Fitting an antibody to a DUF6916 family protein

How does an antibody hold a surface where oily side chains lie beside charged ones? It must cover the nonpolar groups without stranding polar ones away from water. The target here is a DUF6916 family protein from Pokkaliibacter, possibly just one domain of it. All structures and binding changes come from computed models, not measurements.

Target: MTIPVDLSIVSHEDFHKVLGNTFVVENTGIECTLTSVSARKPHPDLPRTPFSLTFTSNSKAILPQGTYHLINPDLPDLSIFIVPIKEEQTGIVYQAVFN

Starting antibody Fv: VH: EVQLVESGGGLVQPGGSLKLSCAASGFTISFDIMHWVRQASGKGLEWVGRIILIFGRIATAYAASMRGRLTISRDDSKNTAFLQMNSLKSDDTAMYYCVIDDISKPEQWGQGTLVTVSS VL: DIVMTQSPLSLSVTPGEPASISCRSSQSLLRSDGDNNLEWYLQKPGQSPQPLIYLASKRSSGVPDRFSGSGSGTDFTLKIIRVEAEDAGTYYCMQVFQLPLTFGQGTRLEIK

Co-folded model of the target and the binder:
């Protein structure tokens, strides 16, 4: 049994390590690529630097917003809430926000 | 300044085992992503495997030809990574390099450690 | 696995003349952010490989500006404007687009 990554301890710096990597969205047949990592300014009242991610799929099929397992066999398993935010020529851009 | 020092190479008989070390030193070292690459004498370069620290976890990946015979591990208290090699064959004879992969800079290579597998 | 093919495999150049080395990948190395995950290395006799170019076209620190990288997608080129004696060695391209990382066969550069 694989313990999911604890999203409360992840940082934008970890995601920078895998910028451009491709993930299979489990049970969907869709692949997506981590295409951006955007950090905001630190704030003393926040437990971590807020950041957002975009994942861009290679399919025009639109996943409804929700939590998905993102699988790369060379990385730990991720379970991330994503929201479709725009359509591009060959796929859909999804956003994940971390406060 | 960053220095990578491989060690643990040497002469071993076929079927034997060796544990290679790659020690990183320096005040601001990023050791999160490290590869092992090998080169047989007079031959090209071949990727062996990688260890990564990400999301508070360790993950490894290995070349298909080496899978089942290798284990890459790390000891963060020593800034050292290891390559455990088992069931060695004569065609495993090569110079073994460790390579630190920093996403914002070109990879840094060590000087290599020689493994010779001979009867 | 991504196959990397270099040409020529051997090159003999008069000092001061240009040199050009080609690298072709079996699939695109172009990321969605516009960067190409291709690197060039020089291995001098008796030494470990030294970085020359990363992201297909960026020179590594300390690399003379007579070295330049170009190309995108599947076709890449390393050029040396005026070859010097110290440039002798074997040049490798490497893709860092996906695991396993793979290298070209190498191009041996000799100085006449």
């Amino acid at each position: 049994m694989t313990i999911p990554v604890d999203l409360s301890i992840v940082s934008h710096e970890d995601f920078h390590k895998v910028l451009g990597n491709t993930f299979v969205v489990e049970n969907t047949g869709i692949e997506c690529t981590l295409t951006s990592v955007s950090a905001r300014k630190p704030h003393p009242d926040l437990p971590r630097t807020p950041f957002s991610l975009t994942f861009t799929s290679n399919s025009k099929a639109i996943l409804p917003q929700g939590t998905y397992h993102l699988i790369n066999p060379d990385l730990p398993d991720l379970s991330i809430f994503i929201v479709p935010i725009k359509e591009e020529q060959t796929g859909i851009v999804y956003q994940a926000v971390f406060n | 300044e960053v220095q990578l020092v491989e060690s643990g190479g040497g002469l071993v008989q076929p079927g034997g085992s060796l544990k290679l070390s790659c020690a990183a030193s320096g005040f601001t070292i990023s050791f999160d992503i490290m590869h092992w690459v090998r080169q047989a004498s007079g031959k090209g370069l071949e990727w062996v495997g990688r260890i990564i620290l990400i999301f508070g976890r360790i993950a490894t990946a290995y070349a298909a030809s080496m899978r089942g015979r290798l284990t890459i591990s790390r000891d963060d208290s020593k800034n050292t990574a290891f390559l455990q090699m088992n069931s060695l064959k004569s065609d495993d004879t090569a110079m073994y390099y460790c390579v630190i992969d920093d996403i914002s800079k070109p990879e840094q290579w060590g000087q290599g450690t020689l493994v010779t597998v001979s009867s | 696995d991504i196959v990397m093919t270099q040409s020529p495999l051997s090159l003999s150049v008069t000092p001061g003349e240009p040199a050009s080395i080609s690298c072709r990948s079996s699939q695109s190395l172009l990321r969605s952010d516009g960067d190409n995950n291709l690197e060039w290395y020089l291995q001098k006799p008796g030494q470990s490989p030294q970085p020359l170019i990363y992201l297909a076209s960026k020179r590594s620190s300390g690399v003379p500006d007579r070295f330049s990288g170009s190309g995108s997608g599947t076709d890449f080129t390393l050029k040396i404007i005026r070859v010097e004696a110290e440039d002798a060695g074997t040049y490798y391209c490497m893709q860092v687009f996906q695991l396993p990382l793979t290298f070209g066969q190498g191009t041996r550069l000799e100085i006449k």

Residues are numbered sequentially along each chain. Binder residues are marked heavy or light, and all others belong to the target.

At the start, light S32 rests against target T35, and light F97 has no steady contact. Does light S32G/F97L help or hurt? It helps greatly in the prediction, and this design becomes the current lead. Light G32 only grazes T35, and light L97 grazes N21. Smaller residues may let the loops settle, but these faint contacts do not explain the gain.

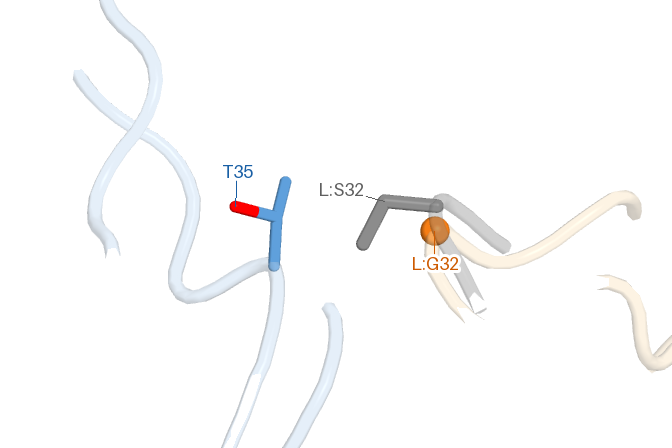
Light S32G near target T35, with the old side chain gray, the new one orange and target residues blue. Throughout, dashed lines are the polar contacts of just the one model drawn; the text counts only contacts that most of the models share.

Heavy F55 nestles among target V5, V10, D14, F15, P76 and L78, while heavy I103 lies against H16 and K17. Can you tell whether heavy F55Y/I103Q compromises binding? It does, severely, in the model. The antibody docks differently, with heavy Y55 brushing P47 and heavy Q103 reaching R40 and P50. A hydroxyl may be unwelcome in the mostly oily pocket, though either change could be responsible.

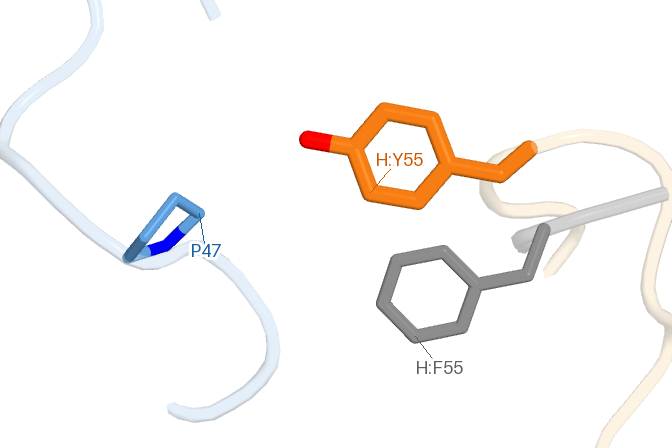
Heavy F55Y near target P47, with the old binder laid onto the new pose.

Light L99 leans on target D74, and heavy F55 fills its pocket. Does heavy F55Y with light L99Y improve binding? No, predicted binding is worse. In a different pose, light Y99 meets P44 and hydrogen-bonds to D45, while heavy Y55 has no steady partner. The new bond apparently cannot repay the loss of the pocket.

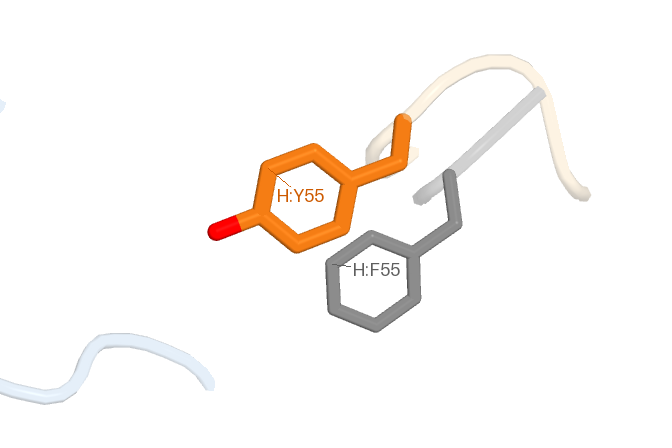
Heavy F55Y, with no target residue close enough to be drawn.

Heavy I103 contacts target H16 and K17, and light R31 just reaches L19. What consequence does heavy I103K with light R31M have? Predicted binding becomes much stronger, and this is now the current lead. Heavy K103 keeps the same neighbors, plausibly through its long hydrocarbon stem. Light M31 lies across L19, G20 and T35, where an uncharged, flexible chain may fit better than arginine. The two contributions cannot be separated.

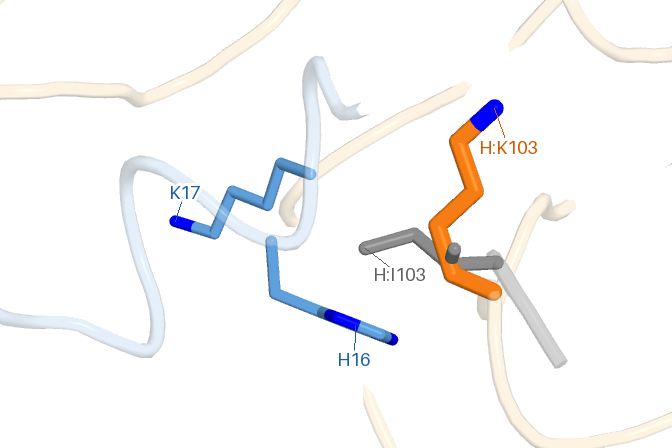
Heavy I103K beside target H16 and K17.

In this lead, heavy R50 hydrogen-bonds to the backbone of target D74, and light G32 shares a backbone-to-backbone bond with T35. Suppose heavy R50H and light G32D were introduced: what would happen? Binding is expected to weaken sharply. The pose shifts, heavy H50 skims I3, and light D32 bonds to the T67 backbone. Contacts with G20 are lost, as is that of heavy I54 with P76. Histidine may be too short to replace arginine, and aspartate may crowd the approach to T35.

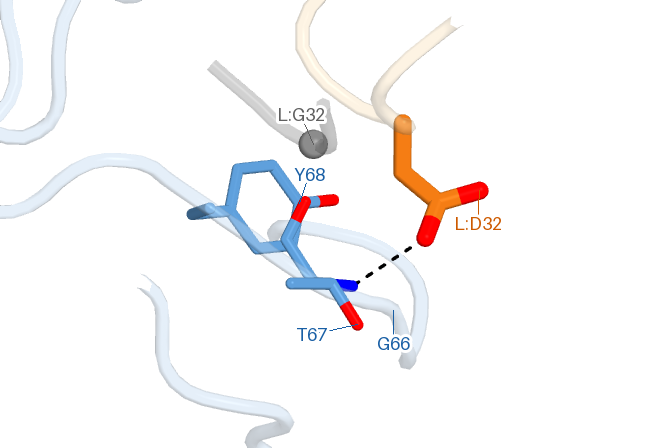
Light G32D with target G66, T67 and Y68.

Heavy D32 forms a salt bridge with target K17, and light L97 covers G20. Does heavy D32V with light L97F make a weaker binder? Yes, the model makes it weaker. Light F97 adds T33, and heavy K103 gains a bond to the L19 backbone, but heavy V32 has no lasting contact and heavy I54 leaves K17. Losing the charge partner of K17 probably outweighs the additions.

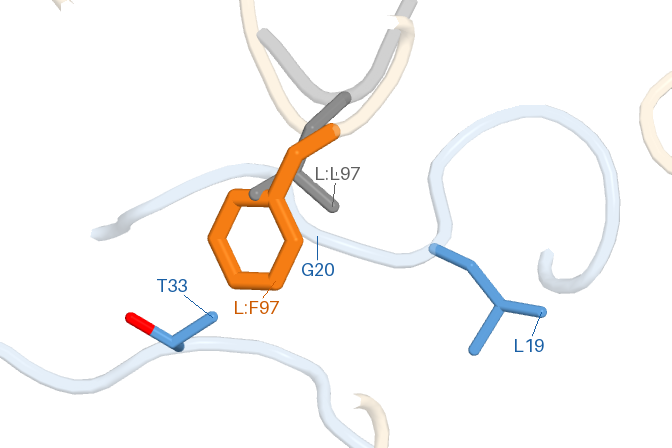
Light L97F with target L19, G20 and T33.

Heavy L53 bonds through its backbone to target K17, and heavy A59 lightly touches D74, L75 and P76. Does heavy L53V/A59N help or hurt? It hurts predicted binding. Heavy V53 keeps the bond, and heavy N59 sits more firmly on L75 and P76. The contacts do not explain the loss, although pressing an amide against nonpolar residues may be costly.

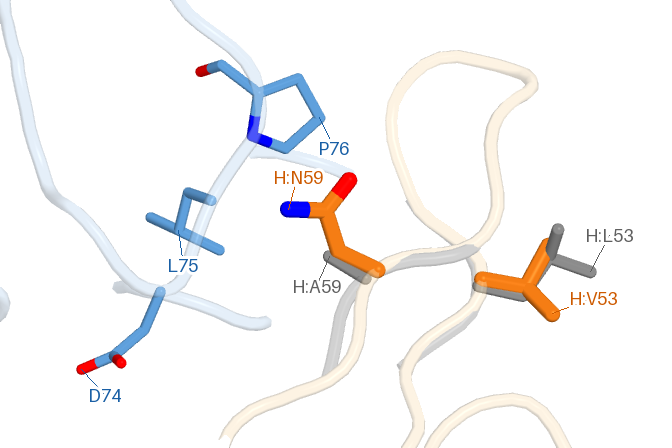
Heavy L53V/A59N with target D74, L75 and P76.

Heavy R50 and L53 hydrogen-bond to target D74 and K17, respectively. Would you say heavy R50S/L53Y compromises binding? Yes, predicted binding suffers badly, and the model finds no reliable placement. Serine lacks arginine's reach, and tyrosine could disturb the loop next to K17, but both explanations are conjecture.

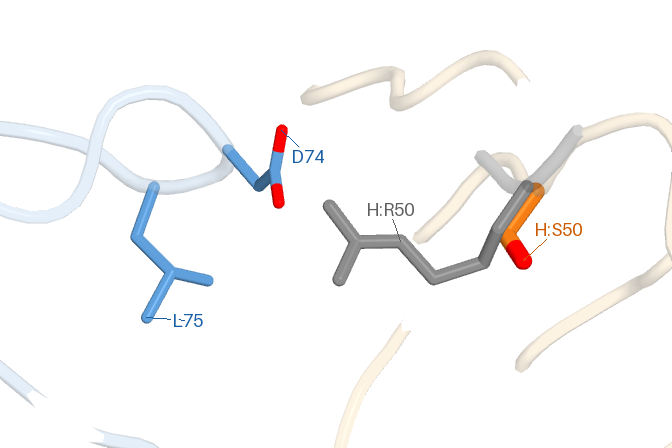
Heavy R50S with target D74 and L75, the variant laid onto the earlier design's pose.

Heavy F55 occupies its pocket and makes a backbone bond to target D14, while light G32 bonds to T35. Does heavy F55Y with light G32W improve binding? No, it is computed to be far worse. Heavy Y55 keeps the pocket contacts, so tyrosine can fit, and light W32 rests on T35. Yet the pose shifts, both backbone bonds vanish, and other contacts with H16, K17 and G20 are lost. The added bulk may pry the surfaces apart.

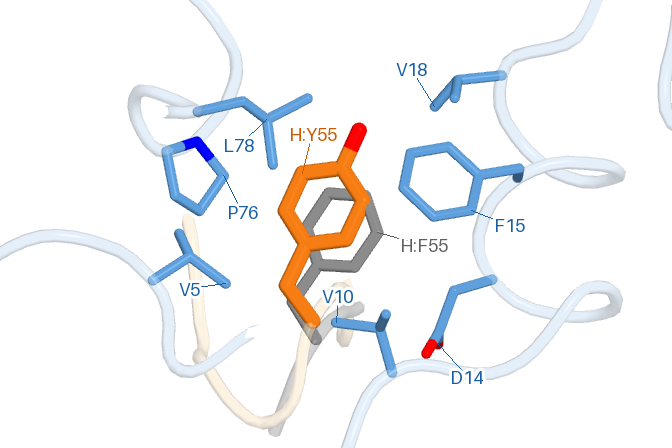
Heavy F55Y among target V5, V10, D14, F15, V18, P76 and L78.

Heavy I54 sits against target D14, K17, V18 and P76, and light L97 against G20. What follows from heavy I54M with light L97T? Predicted binding becomes much weaker, with no trustworthy pose. Methionine is floppier than isoleucine, and threonine is shorter and more polar than leucine, so either could loosen the fit.

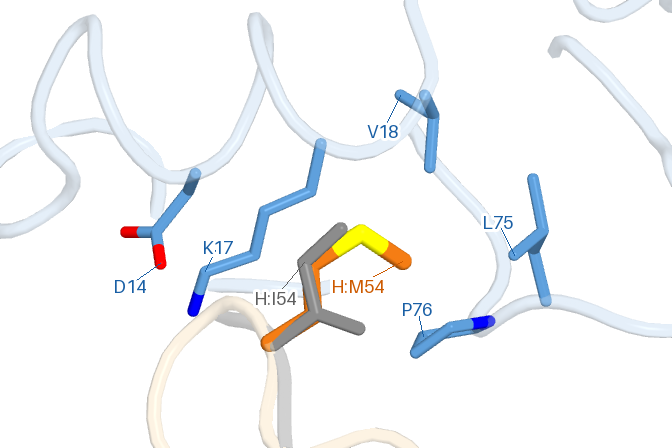
Heavy I54M with target D14, K17, V18, L75 and P76.

The ring of heavy F55 reaches target P76 at its pocket, and light L99 touches D74. What would happen if heavy F55L and light L99V were introduced? Modelled binding would fall steeply. Heavy L55 keeps most of the pocket and the D14 bond but loses P76, while light V99 scarcely reaches D74. Heavy I52 also releases K17, and heavy K103 releases H16. Being hydrophobic seems insufficient when the side chains are too small.

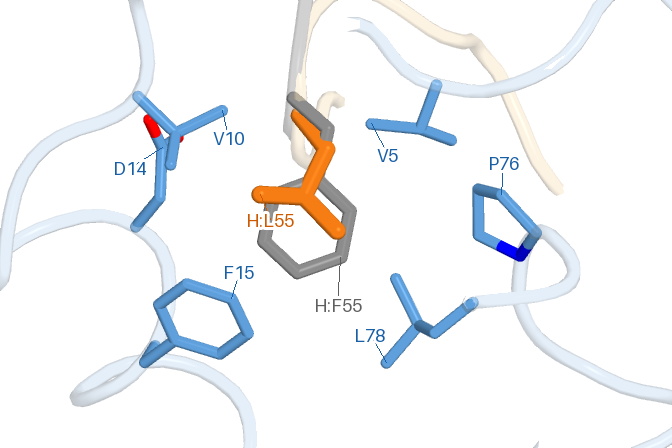
Heavy F55L among target V5, V10, D14, F15, P76 and L78.

Heavy I52 flanks target K17, and light L97 lies over G20. Does heavy I52P with light L97V make a weaker binder? Yes, far weaker by prediction, and the docking is uncertain. Proline may distort the loop carrying heavy I54 and F55, while valine may fall short of G20.

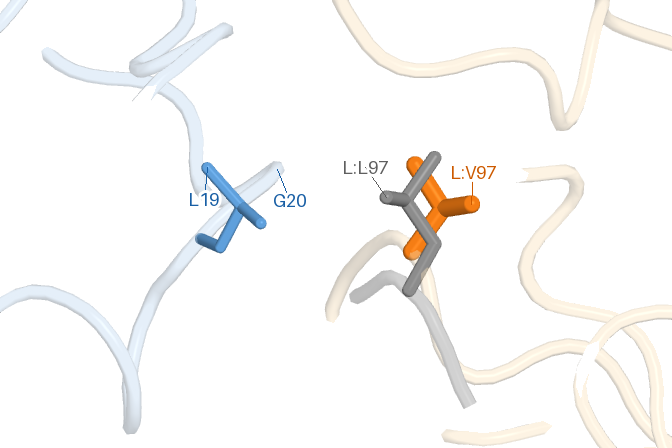
Light L97V with target L19 and G20, the variant laid onto the earlier design's pose.

Heavy F55 is seated in its pocket, and heavy K103 runs along target H16 and K17. Does heavy F55L/K103R help or hurt? It hurts greatly in the model, which settles on no dependable arrangement. Leucine may underfill the pocket, and arginine keeps the charge but brings a broader tip. Neither change is isolated.

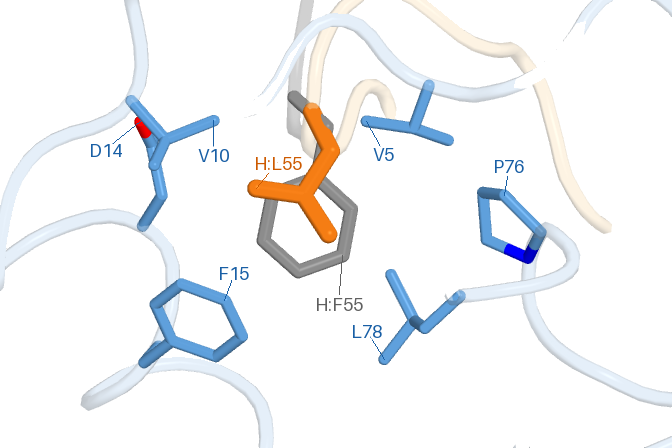
Heavy F55L with target V5, V10, D14, F15, P76 and L78.

Heavy A59 skims target D74, L75 and P76, and light G32 bonds to T35. Can you tell whether heavy A59G with light G32H compromises binding? It does, according to the prediction. Heavy G59 grazes only D74, and light H32 trades the backbone bond for simple contact with T35. Heavy I52 gains L75, apparently too little to compensate.

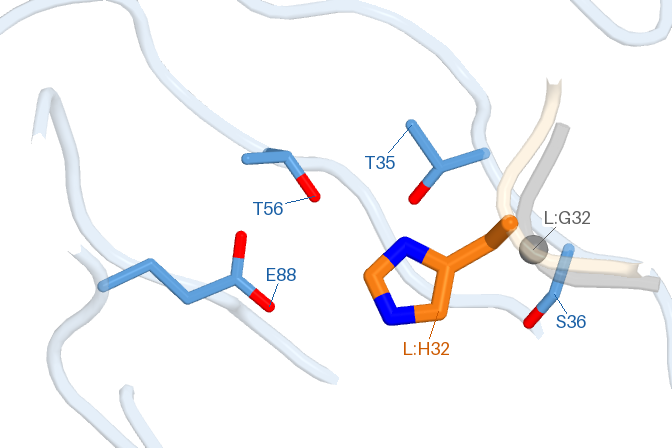
Light G32H with target T35, S36, T56 and E88.

Heavy R50 and light L99 both engage target D74. Does heavy R50Y with light L99Y improve binding? No, it is predicted to be much worse. The antibody adopts another pose, with heavy Y50 on D6 and I9, and light Y99 on I3 and D6, bonding to the P4 backbone. Two large rings probably cannot reproduce the hold on D74.

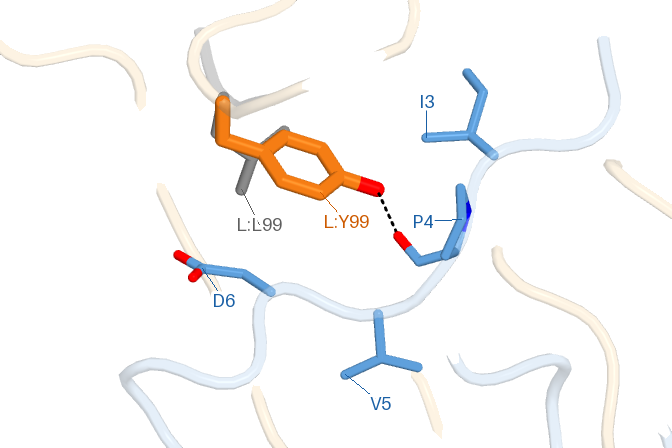
Light L99Y with target I3, P4, V5 and D6.

Heavy I54 fits between target D14, K17, V18 and P76, and light G32 meets the T35 backbone. What consequence does heavy I54Y with light G32S have? Predicted binding becomes far weaker, and no convincing pose emerges. Tyrosine may overfill the space, and serine may disfavor a backbone shape that glycine allows.

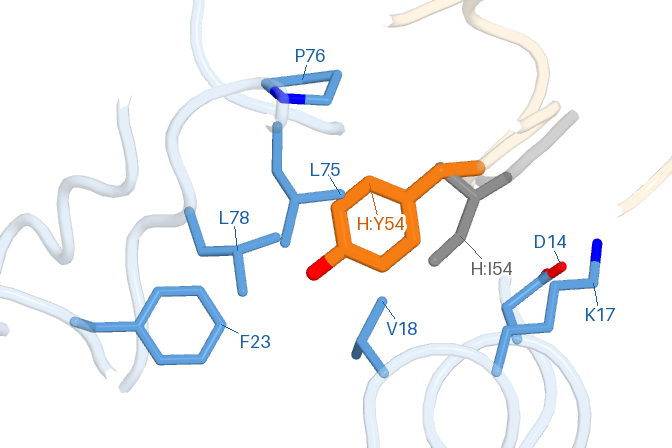
Heavy I54Y with target D14, K17, V18, F23, L75, P76 and L78.

The best design overall is the current lead, carrying heavy I103K and light R31M/S32G/F97L. It is predicted to bind far better than the start, with a confidently modelled interface.

Final design: VH: EVQLVESGGGLVQPGGSLKLSCAASGFTISFDIMHWVRQASGKGLEWVGRIILIFGRIATAYAASMRGRLTISRDDSKNTAFLQMNSLKSDDTAMYYCVIDDKSKPEQWGQGTLVTVSS VL: DIVMTQSPLSLSVTPGEPASISCRSSQSLLMGDGDNNLEWYLQKPGQSPQPLIYLASKRSSGVPDRFSGSGSGTDFTLKIIRVEAEDAGTYYCMQVLQLPLTFGQGTRLEIK

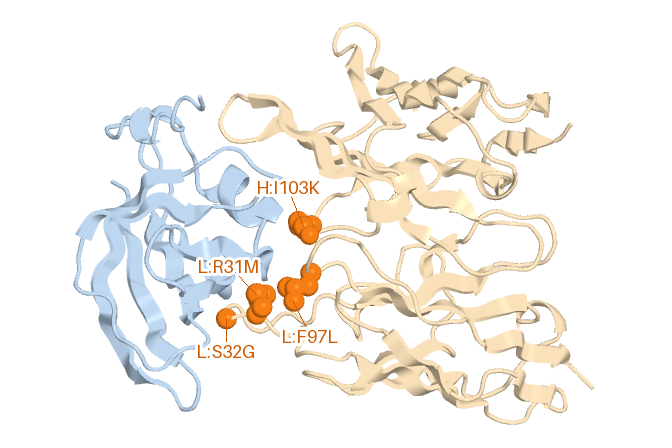
The final complex, with the target pale blue, the binder pale orange and side chains that differ from the start as orange spheres.

What does this target want? Since the changes came in pairs, preferences at single positions remain inferences. The predictions favor phenylalanine at heavy 55 in the pocket lined by V5, V10, F15, P76 and L78, with a compact isoleucine beside it at heavy 54. Around target K17, they favor aspartate at heavy 32, isoleucine at heavy 52, leucine at heavy 53 and lysine at heavy 103. Target D74 is held by the long hydrogen-bond donor heavy R50 and by light L99. Heavy R57, never varied, bonds to the backbone of I3 and P4.

Along target L19, G20 and T35, the predictions favor nonpolar light M31 and L97, with glycine at light 32 allowing a close backbone approach. They argue against adding side chains at that glycine, putting tyrosine or leucine at heavy 55, removing the salt bridge to K17, or replacing the residues that hold D74.